# Nanobody swaps against a PadR family regulator

The target is a bacterial DNA-binding transcriptional regulator of the PadR family.

Target sequence: MNRSHLGEMELMVLLVVVRLGDNAYGVPISKELLILAEREVSLGSIYAALGRLESKGFVSSSLGEPTPERGGRAKQYFRVTNSGVQALKLTRVTLTRLWNDVPLLQ

Starting nanobody, numbered sequentially along the chain: DVQLQASGGGSVQAGGSLRLSCVASQNIFDGNVVGWYRQVPGSQRERVALIYKSLINYAGSVEGRFTISRDNAKNSIYLQMNNLKPEDSAVYYCRAQDEIDYWGQGTQVTVSS

Co-folded model of the target and the binder:
């Protein structure tokens, strides 16, 4: 089964990864989703979405330096890949075309 | 251990105003998503107003009537509620969302017609 398309949660998480730049991990992703998308998303669901995005090649992960907020443990950070950027651009084009022809949404 | 204390609830007539306060025992409001939720018996808690950094998010039902603010020096957040309606009656809870959710015990707001 071809799973190259972005699900709704994957799209939002990928966009937030881009927004966060070098600070993308579960907790700040959760905060961005809550304030900007009005979505209460568990850390488990976020990491599941990140795992699927990594599987599709749209993000890559690395182990960052420990911080006090996590009791001194290293964090797994995520960065968007070139393929992830292209997937976002294609999705925006597709959604924009669909949106522009709907008078009720104007 | 972090404690949130909400206060300022009470009974008012429709059209009235109330100001809620929430004080944290430690500096947990800076850098987190913080704000107010409300709940009527038999329903889920619903979002009222949130602050994160410079971003503010209001539920549509309260936008234009309620104002959230934060004072990091006092470890406090506030909710100014104007033009209150009977449907605003609920227990109001403050929340700080970090890796762990911190919730206040709630303060009752009752708006009579």
């Amino acid at each position: 089964m071809n799973r190259s398309h972005l699900g709704e949660m994957e799209l939002m998480v990928l966009l937030v990864v881009v927004r966060l730049g070098d600070n993308a991990y579960g907790v700040p992703i959760s905060k961005e989703l809550l304030i900007l998308a009005e979505r209460e998303v568990s850390l488990g669901s976020i990491y599941a979405a990140l795992g699927r995005l990594e599987s599709k090649g749209f993000v890559s992960s690395s182990l960052g330096e420990p911080t006090p907020e996590r009791g001194g443990r290293a964090k797994q950070y995520f960065r968007v890949t070139n393929s992830g950027v292209q997937a976002l651009k294609l999705t925006r084009v597709t959604l924009t075309r669909l949106w522009n022809d709907v008078p009720l949404l104007q | 251990d972090v404690q949130l204390q909400a206060s300022g609830g009470g009974s008012v007539q429709a059209g009235g105003s109330l100001r809620l306060s929430c004080v944290a025992s430690q500096n947990i409001f800076d850098g987190n998503v913080v704000g107010w939720y409300r709940q009527v018996p038999g329903s889920q808690r619903e979002r009222v107003a949130l602050i994160y950094k410079s971003l503010i998010n209001y539920a549509g039902s309260v936008e234009g009537r309620f104002t959230i603010s934060r004072d990091n020096a006092k470890n406090s957040i506030y909710l100014q509620m104007n033009n209150l309606k009977p449907e605003d009656s609920a227990v109001y809870y403050c929340r700080a969302q970090d890796e762990i959710d911190y919730w206040g015990q709630g303060t009752q707001v009752t708006v009579s017609s």

All structures and effects on binding described here come from a prediction model, and none has been measured in the lab.

## CDR2 and CDR3 along the target helix

The first mutant is L55R/Q97Y/E99D, and its predicted binding is stronger than that of the starting design. In CDR3, Y97 keeps the glutamine's hydrogen bond to target S30 and also lays its ring against target S30 and K31, while the shorter D99 mostly withdraws from target V27. In CDR2, R55 covers target I35 and L36 as the leucine did. Binder K53 gains a salt bridge to target E32, and binder N57 loses its hydrogen bond to target E38. The added ring may explain the gain, but no swap is isolated. All three carry forward in the current lead.

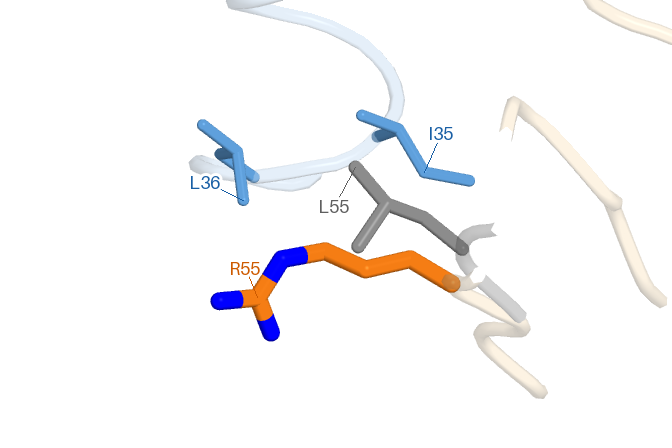
The binder's L55R swap, with the old side chain in gray, the new one in orange, and target I35 and L36 in blue. Throughout, dashed lines are the polar contacts of just the one model drawn; the text counts only contacts that most of the models share.

V33F/Y52W ranks lower than the current lead. F33 meets the same target residues as the valine, K31 and L34, and W52 trades the tyrosine's packing against target E32 for a hydrogen bond to it. Binder N57 and Y97 gain contacts, but target K31 loses its hydrogen bond from binder N32 and its salt bridge with binder D98. The larger rings may crowd the polar contacts around this lysine.

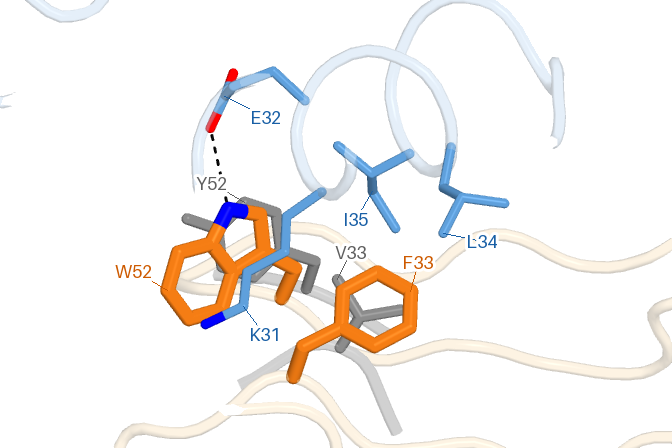
Binder swaps Y52W and V33F beside target K31, E32, L34 and I35.

D30G/K53R/Y97L is predicted to be deleterious. L97 only grazes target S30, K31 and L34, and it cannot make the tyrosine's hydrogen bond. R53 does not keep the lysine's salt bridge to target E32, and the bridge from binder D98 to target K31 also goes. Binder position 30 has no lasting contact before or after, so the swaps at 53 and 97 are the likelier causes.

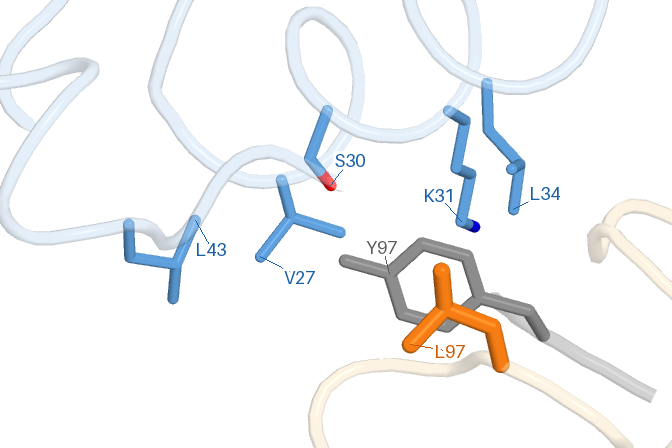
Binder swap Y97L among target V27, S30, K31, L34 and L43.

With I51Y/R55S/Y97N, predicted binding is far weaker. The model cannot place this mutant reliably, so only the old contacts offer clues. Binder I51 just brushes target I35, whereas R55 rests on target I35 and L36, and Y97 on target S30 and K31. Shrinking both of these large side chains plausibly removes much of the grip on the helix.

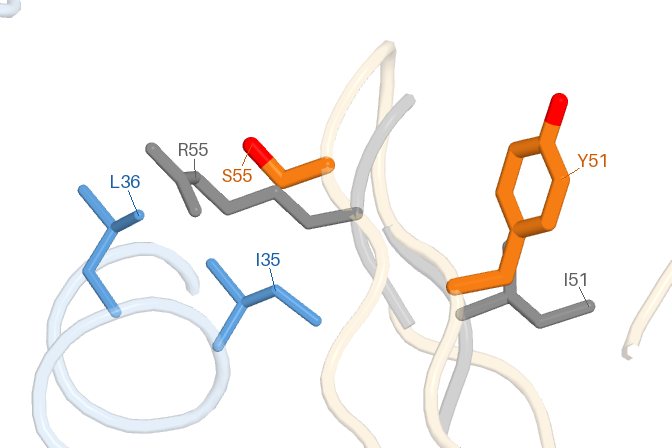
Binder swaps R55S and I51Y, shown with target I35 and L36.

G31N/R95G/Y97L ranks far lower, and its position on the target is uncertain. Glycine removes the charge with which binder R95 pairs with target E40, and leucine lacks the hydroxyl that Y97 offers target S30. Binder G31 has only a glancing contact with target K31 in the current lead. The CDR3 swaps look the more costly, though the effects cannot be separated.

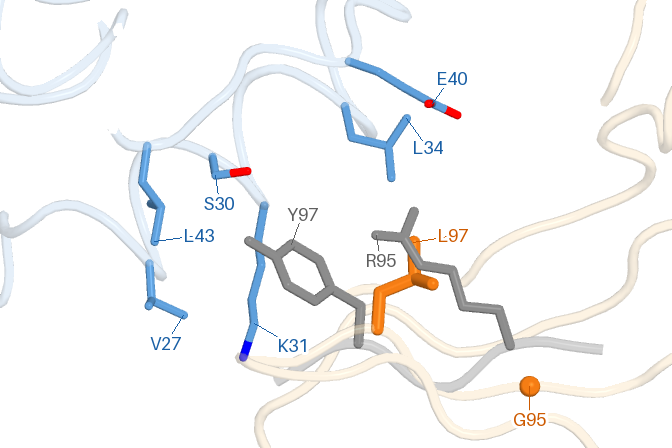
Binder swaps Y97L and R95G with target S30, K31, L34 and E40.

The single swap Y52M is predicted to be beneficial, and this mutant becomes the current lead. Methionine keeps the tyrosine's contact with target K31 and I35 but no longer lies against target E32. Binder N32 loses its hydrogen bond to target K31, and binder K53 its salt bridge to target E32, which now pairs with binder R55. The contacts do not clearly explain the gain; a flexible nonpolar chain may simply fit here better than a rigid ring.

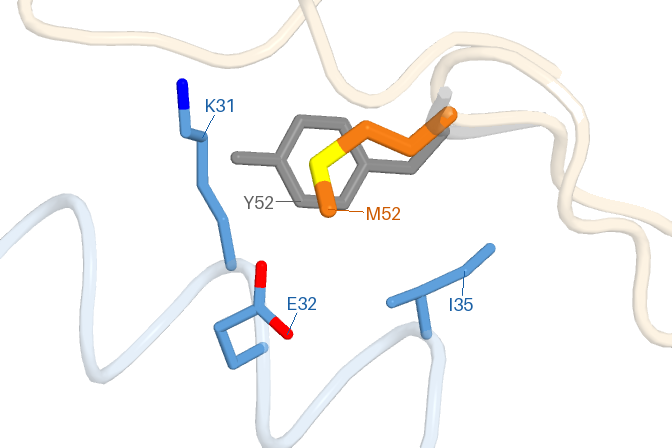
Binder swap Y52M next to target K31, E32 and I35.

Y97M, also made alone, gives far weaker predicted binding. Methionine still lies against target S30 and K31, but the hydrogen bond to S30 is gone and the nanobody shifts on the target. Binder V33 moves from target L34 to I35, and framework R47 loses both its packing and its salt bridge with target E38. New contacts from binder Y37 and R55 do not compensate. This suggests that Y97 helps hold the whole interface in register.

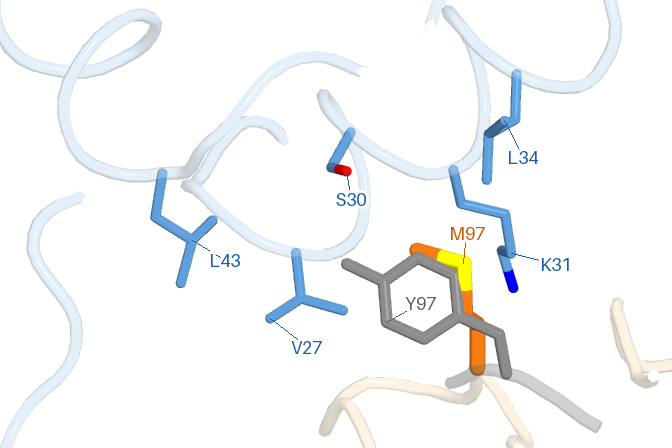
Binder swap Y97M with target V27, S30, K31, L34 and L43.

## The helix end and the acidic loop

S54D/R55L ranks lower than the current lead. Binder R55 lies on target I35 and L36 and forms a salt bridge with target E32, although it is also near the positive charge of target R19. Leucine keeps only the nonpolar contact, and binder position 54 has no regular partner either way. Binder N57 exchanges a hydrogen bond to the backbone of target L34 for one to target E38. The arginine's salt bridge seems to outweigh any repulsion, though D54 may share the blame.

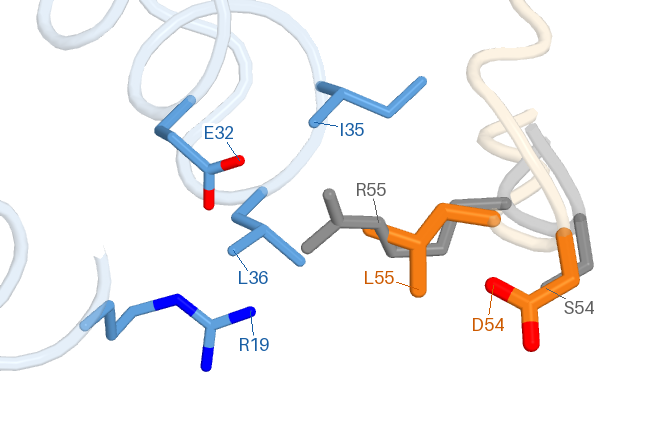
Binder swaps R55L and S54D with target R19, E32, I35 and L36.

Y58M/R95H is predicted to be strongly deleterious, and no dependable complex emerges. Binder Y58 only skims target E38, while binder R95 forms the salt bridge to target E40 in the same loop. Histidine is shorter than arginine and mostly uncharged at neutral pH, so losing that bridge is the likelier explanation.

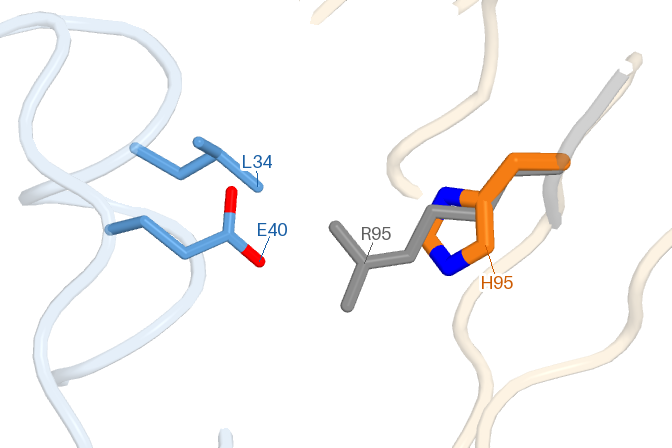
Binder swap R95H, laid onto the earlier design's pose, with target L34 and E40.

For L50M/R95Y, predicted binding is far weaker, and the model does not settle on a placement. Tyrosine has size and a hydrogen-bonding group but no positive charge for target E40, which again points to a need for the salt bridge. Binder L50 normally sits against target L34, so its replacement may contribute as well.

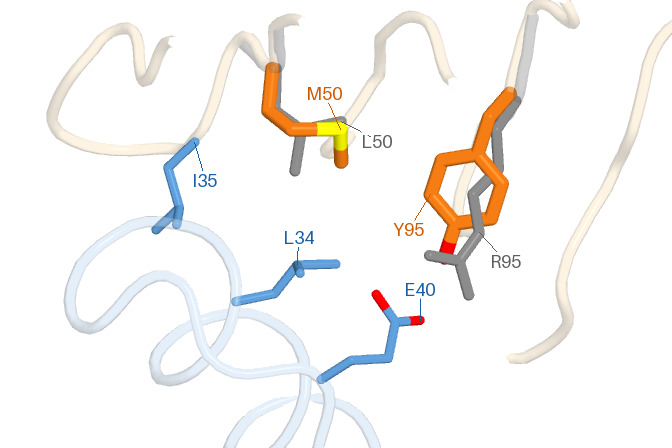
Binder swaps R95Y and L50M, overlaid on the earlier design's pose, with target L34, I35 and E40.

R55L/Y97R ranks far lower. R97 keeps a hydrogen bond to target S30, but gives up the ring's packing on target S30 and K31 to contact target L34 and form a salt bridge with target E40. L55 again loses the bridge to target E32. The drop is larger than with S54D/R55L, which suggests that the new contacts at binder position 97 are a poor substitute for the ring.

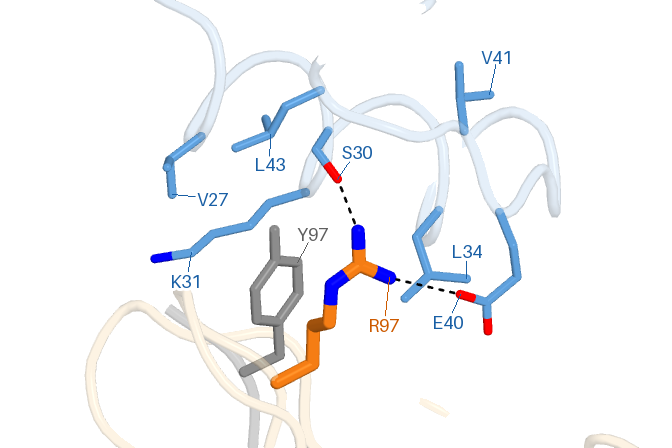
Binder swap Y97R among target S30, K31, L34, E40 and their neighbors.

## CDR3 and the rim of the interface

N32Y/D99E gives stronger predicted binding, and both swaps pass into the current lead. Binder D99 makes a hydrogen bond to target Y25. Glutamate, the starting residue at this position, is one carbon longer, and it keeps that bond while also resting against target Y25, V27 and E69. Binder position 32 makes no persistent contact as either asparagine or tyrosine. The added reach at 99 is therefore the more plausible cause, although an indirect effect of Y32 is possible.

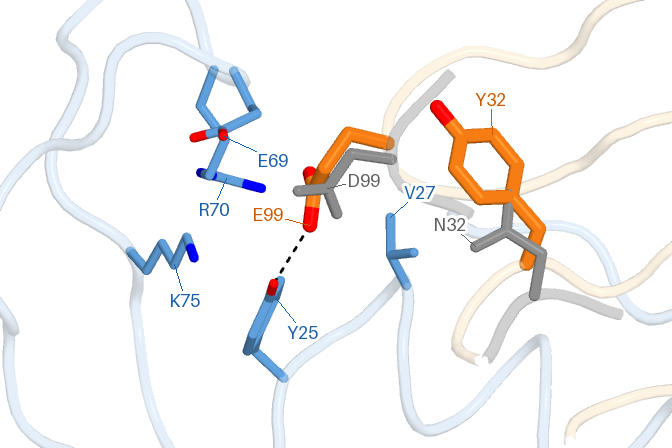
Binder swaps D99E and N32Y with target Y25, V27, E69, R70 and K75.

R55L/Y97V is predicted to be strongly deleterious. The small valine makes only light contact with target K31 and L34 and has no hydrogen bond to target S30, while L55 lacks the salt bridge to target E32. Binder E99 also loses its hold on target Y25, which hints that Y97 helps position the rest of CDR3.

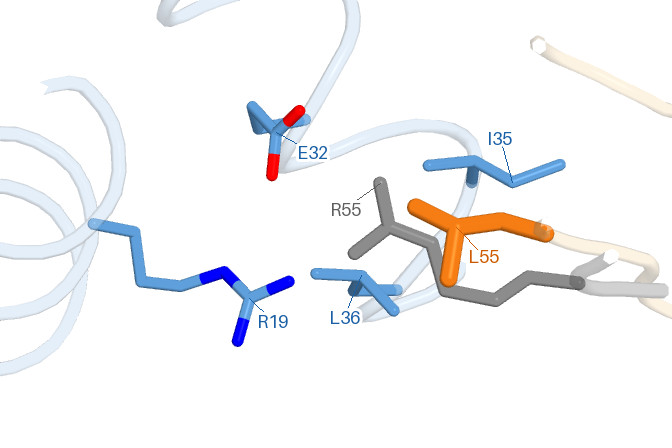
Binder swap R55L beside target R19, E32, I35 and L36.

I51L/Y97F ranks far lower than the current lead. L51 brushes target I35 much as the isoleucine does, and F97 keeps the ring against target S30 and K31. The only evident loss is the hydrogen bond from the tyrosine hydroxyl to target S30. That agrees with Y97M and suggests that the ring alone is insufficient, though I51L could also alter how CDR2 is supported.

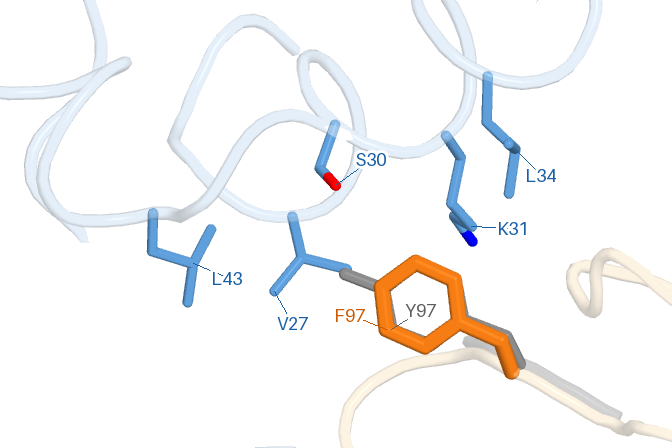
Binder swap Y97F with target V27, S30, K31, L34 and L43.

D30S, in the binder's CDR1, is predicted to be neutral. Neither aspartate nor serine engages the target consistently from this position, so there is apparently little to gain or lose. The current lead keeps D30.

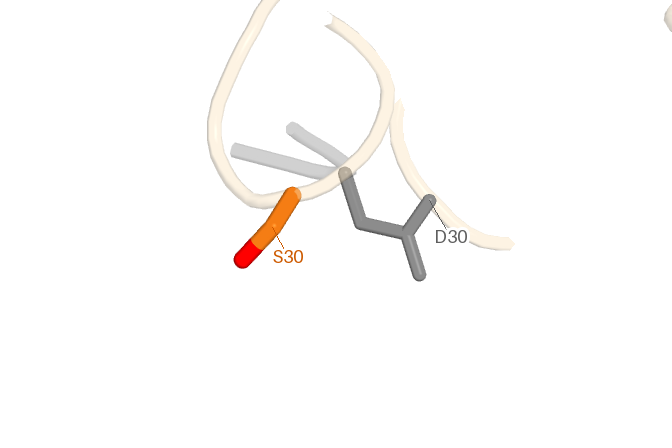
Binder swap D30S, with no target residue near enough to be drawn.

## CDR3 charges and the CDR2 strand

With Y58L/Y97S/D98K, predicted binding is far weaker and the docking becomes unreliable. Binder D98 pairs with target K31 in the current lead, so a lysine there would set one positive charge against another. S97 has a hydroxyl but neither the reach nor the surface of tyrosine. Either swap could account for the drop, while binder Y58 has only a marginal contact with target E38 to lose.

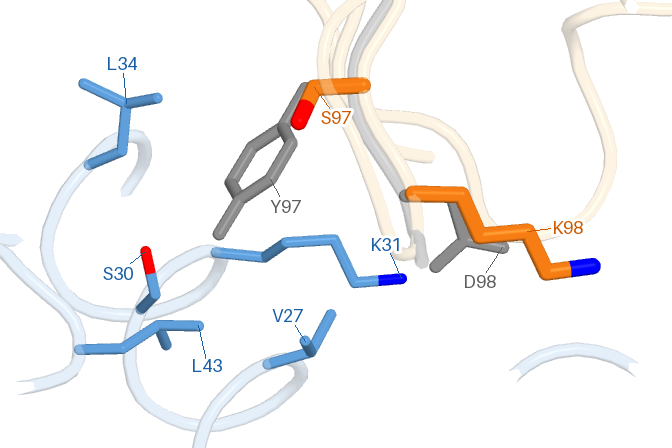
Binder swaps Y97S and D98K, laid onto the earlier design's pose, with target V27, S30, K31, L34 and L43.

Y58I/R95N/D98Y ranks far lower, with no trustworthy arrangement of the two proteins. Uncharged side chains replace binder R95 and D98, the salt-bridge partners of target E40 and K31. Binder Y97 is still present, so it apparently cannot hold the interface by itself. The share due to Y58I, beside target E38, is unknown.

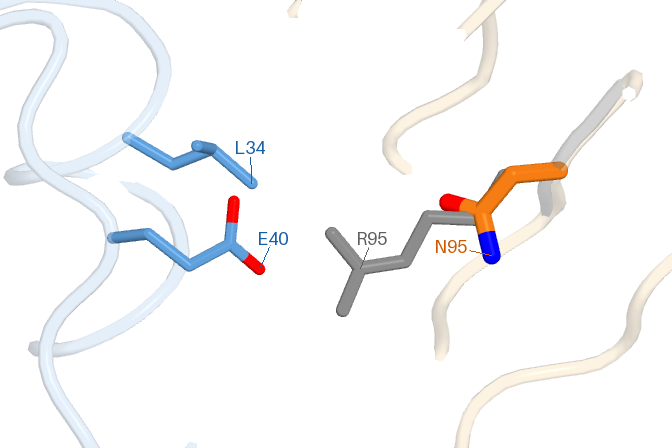
Binder swap R95N, overlaid on the earlier design's pose, with target L34 and E40.

V33P/N57F/Y58W is predicted to be strongly deleterious, and the model finds no convincing way to dock it. In the current lead, binder V33 sits against target K31 and L34, and binder N57 hydrogen-bonds to the backbone of target L34 and I35. A phenylalanine side chain cannot make those bonds, proline may distort the binder's backbone, and tryptophan adds bulk near target E38. Any of these could contribute.

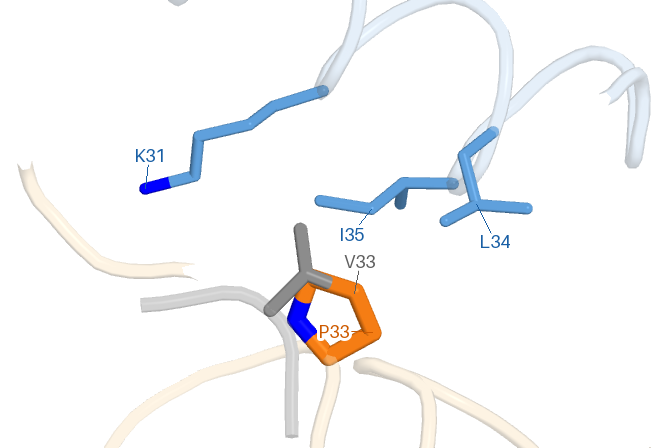
Binder swap V33P with target K31, L34 and I35.

## The whole interface

The best design overall is the lead produced by N32Y/D99E. It differs from the starting nanobody by N32Y/Y52M/L55R/Q97Y, ranks far higher, and has a confidently predicted interface.

Final sequence: DVQLQASGGGSVQAGGSLRLSCVASQNIFDGYVVGWYRQVPGSQRERVALIMKSRINYAGSVEGRFTISRDNAKNSIYLQMNNLKPEDSAVYYCRAYDEIDYWGQGTQVTVSS

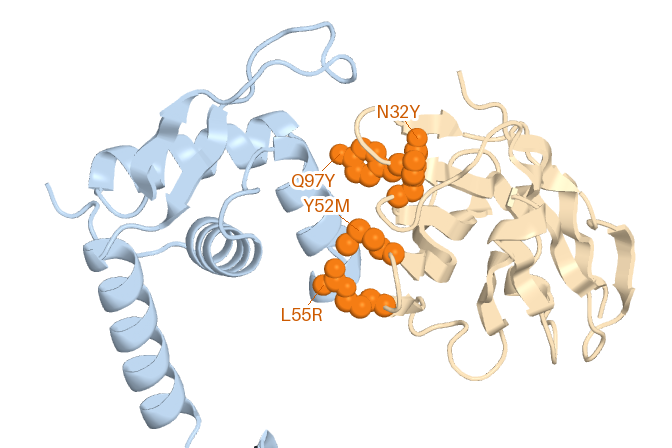
The whole final complex, with the target in pale blue, the binder in pale orange, and side chains that differ from the start as orange spheres.

The predictions favor a binder that covers the target helix from S30 to L36 and matches the charges on and around it. The clearest preference is for tyrosine at binder position 97, with its ring against target S30 and K31 and its hydroxyl bonded to S30. Every mutant that replaces it ranks lower, including those that keep only the packing or only the hydrogen bond, although just Y97M tests the position alone.

Along the helix, the favored binder side chains are nonpolar and of moderate size: V33, L50 and M52 cover target K31, L34 and I35. At binder position 55, arginine appears to suit the site because it both lies on target I35 and L36 and pairs with target E32. Binder N57 supplies an amide for the target backbone at the end of the helix.

Around this core, the predictions favor a positive R95 facing target E40, a negative D98 facing target K31, and a glutamate at 99 long enough to lie against target Y25, V27 and E69. Framework Y37 and R47 contact target E40 and E38 respectively, but neither is tested by a swap. Binder position 30 tolerates serine.

The swaps to avoid are those that take the ring or hydroxyl from binder position 97, remove or reverse the charges at 55, 95 and 98, or put large rings at 33, 52 and 57 or proline at 33. Apart from Y52M and Y97M, the evidence for these cautions comes from combined swaps, so each is an inference about what the model prefers.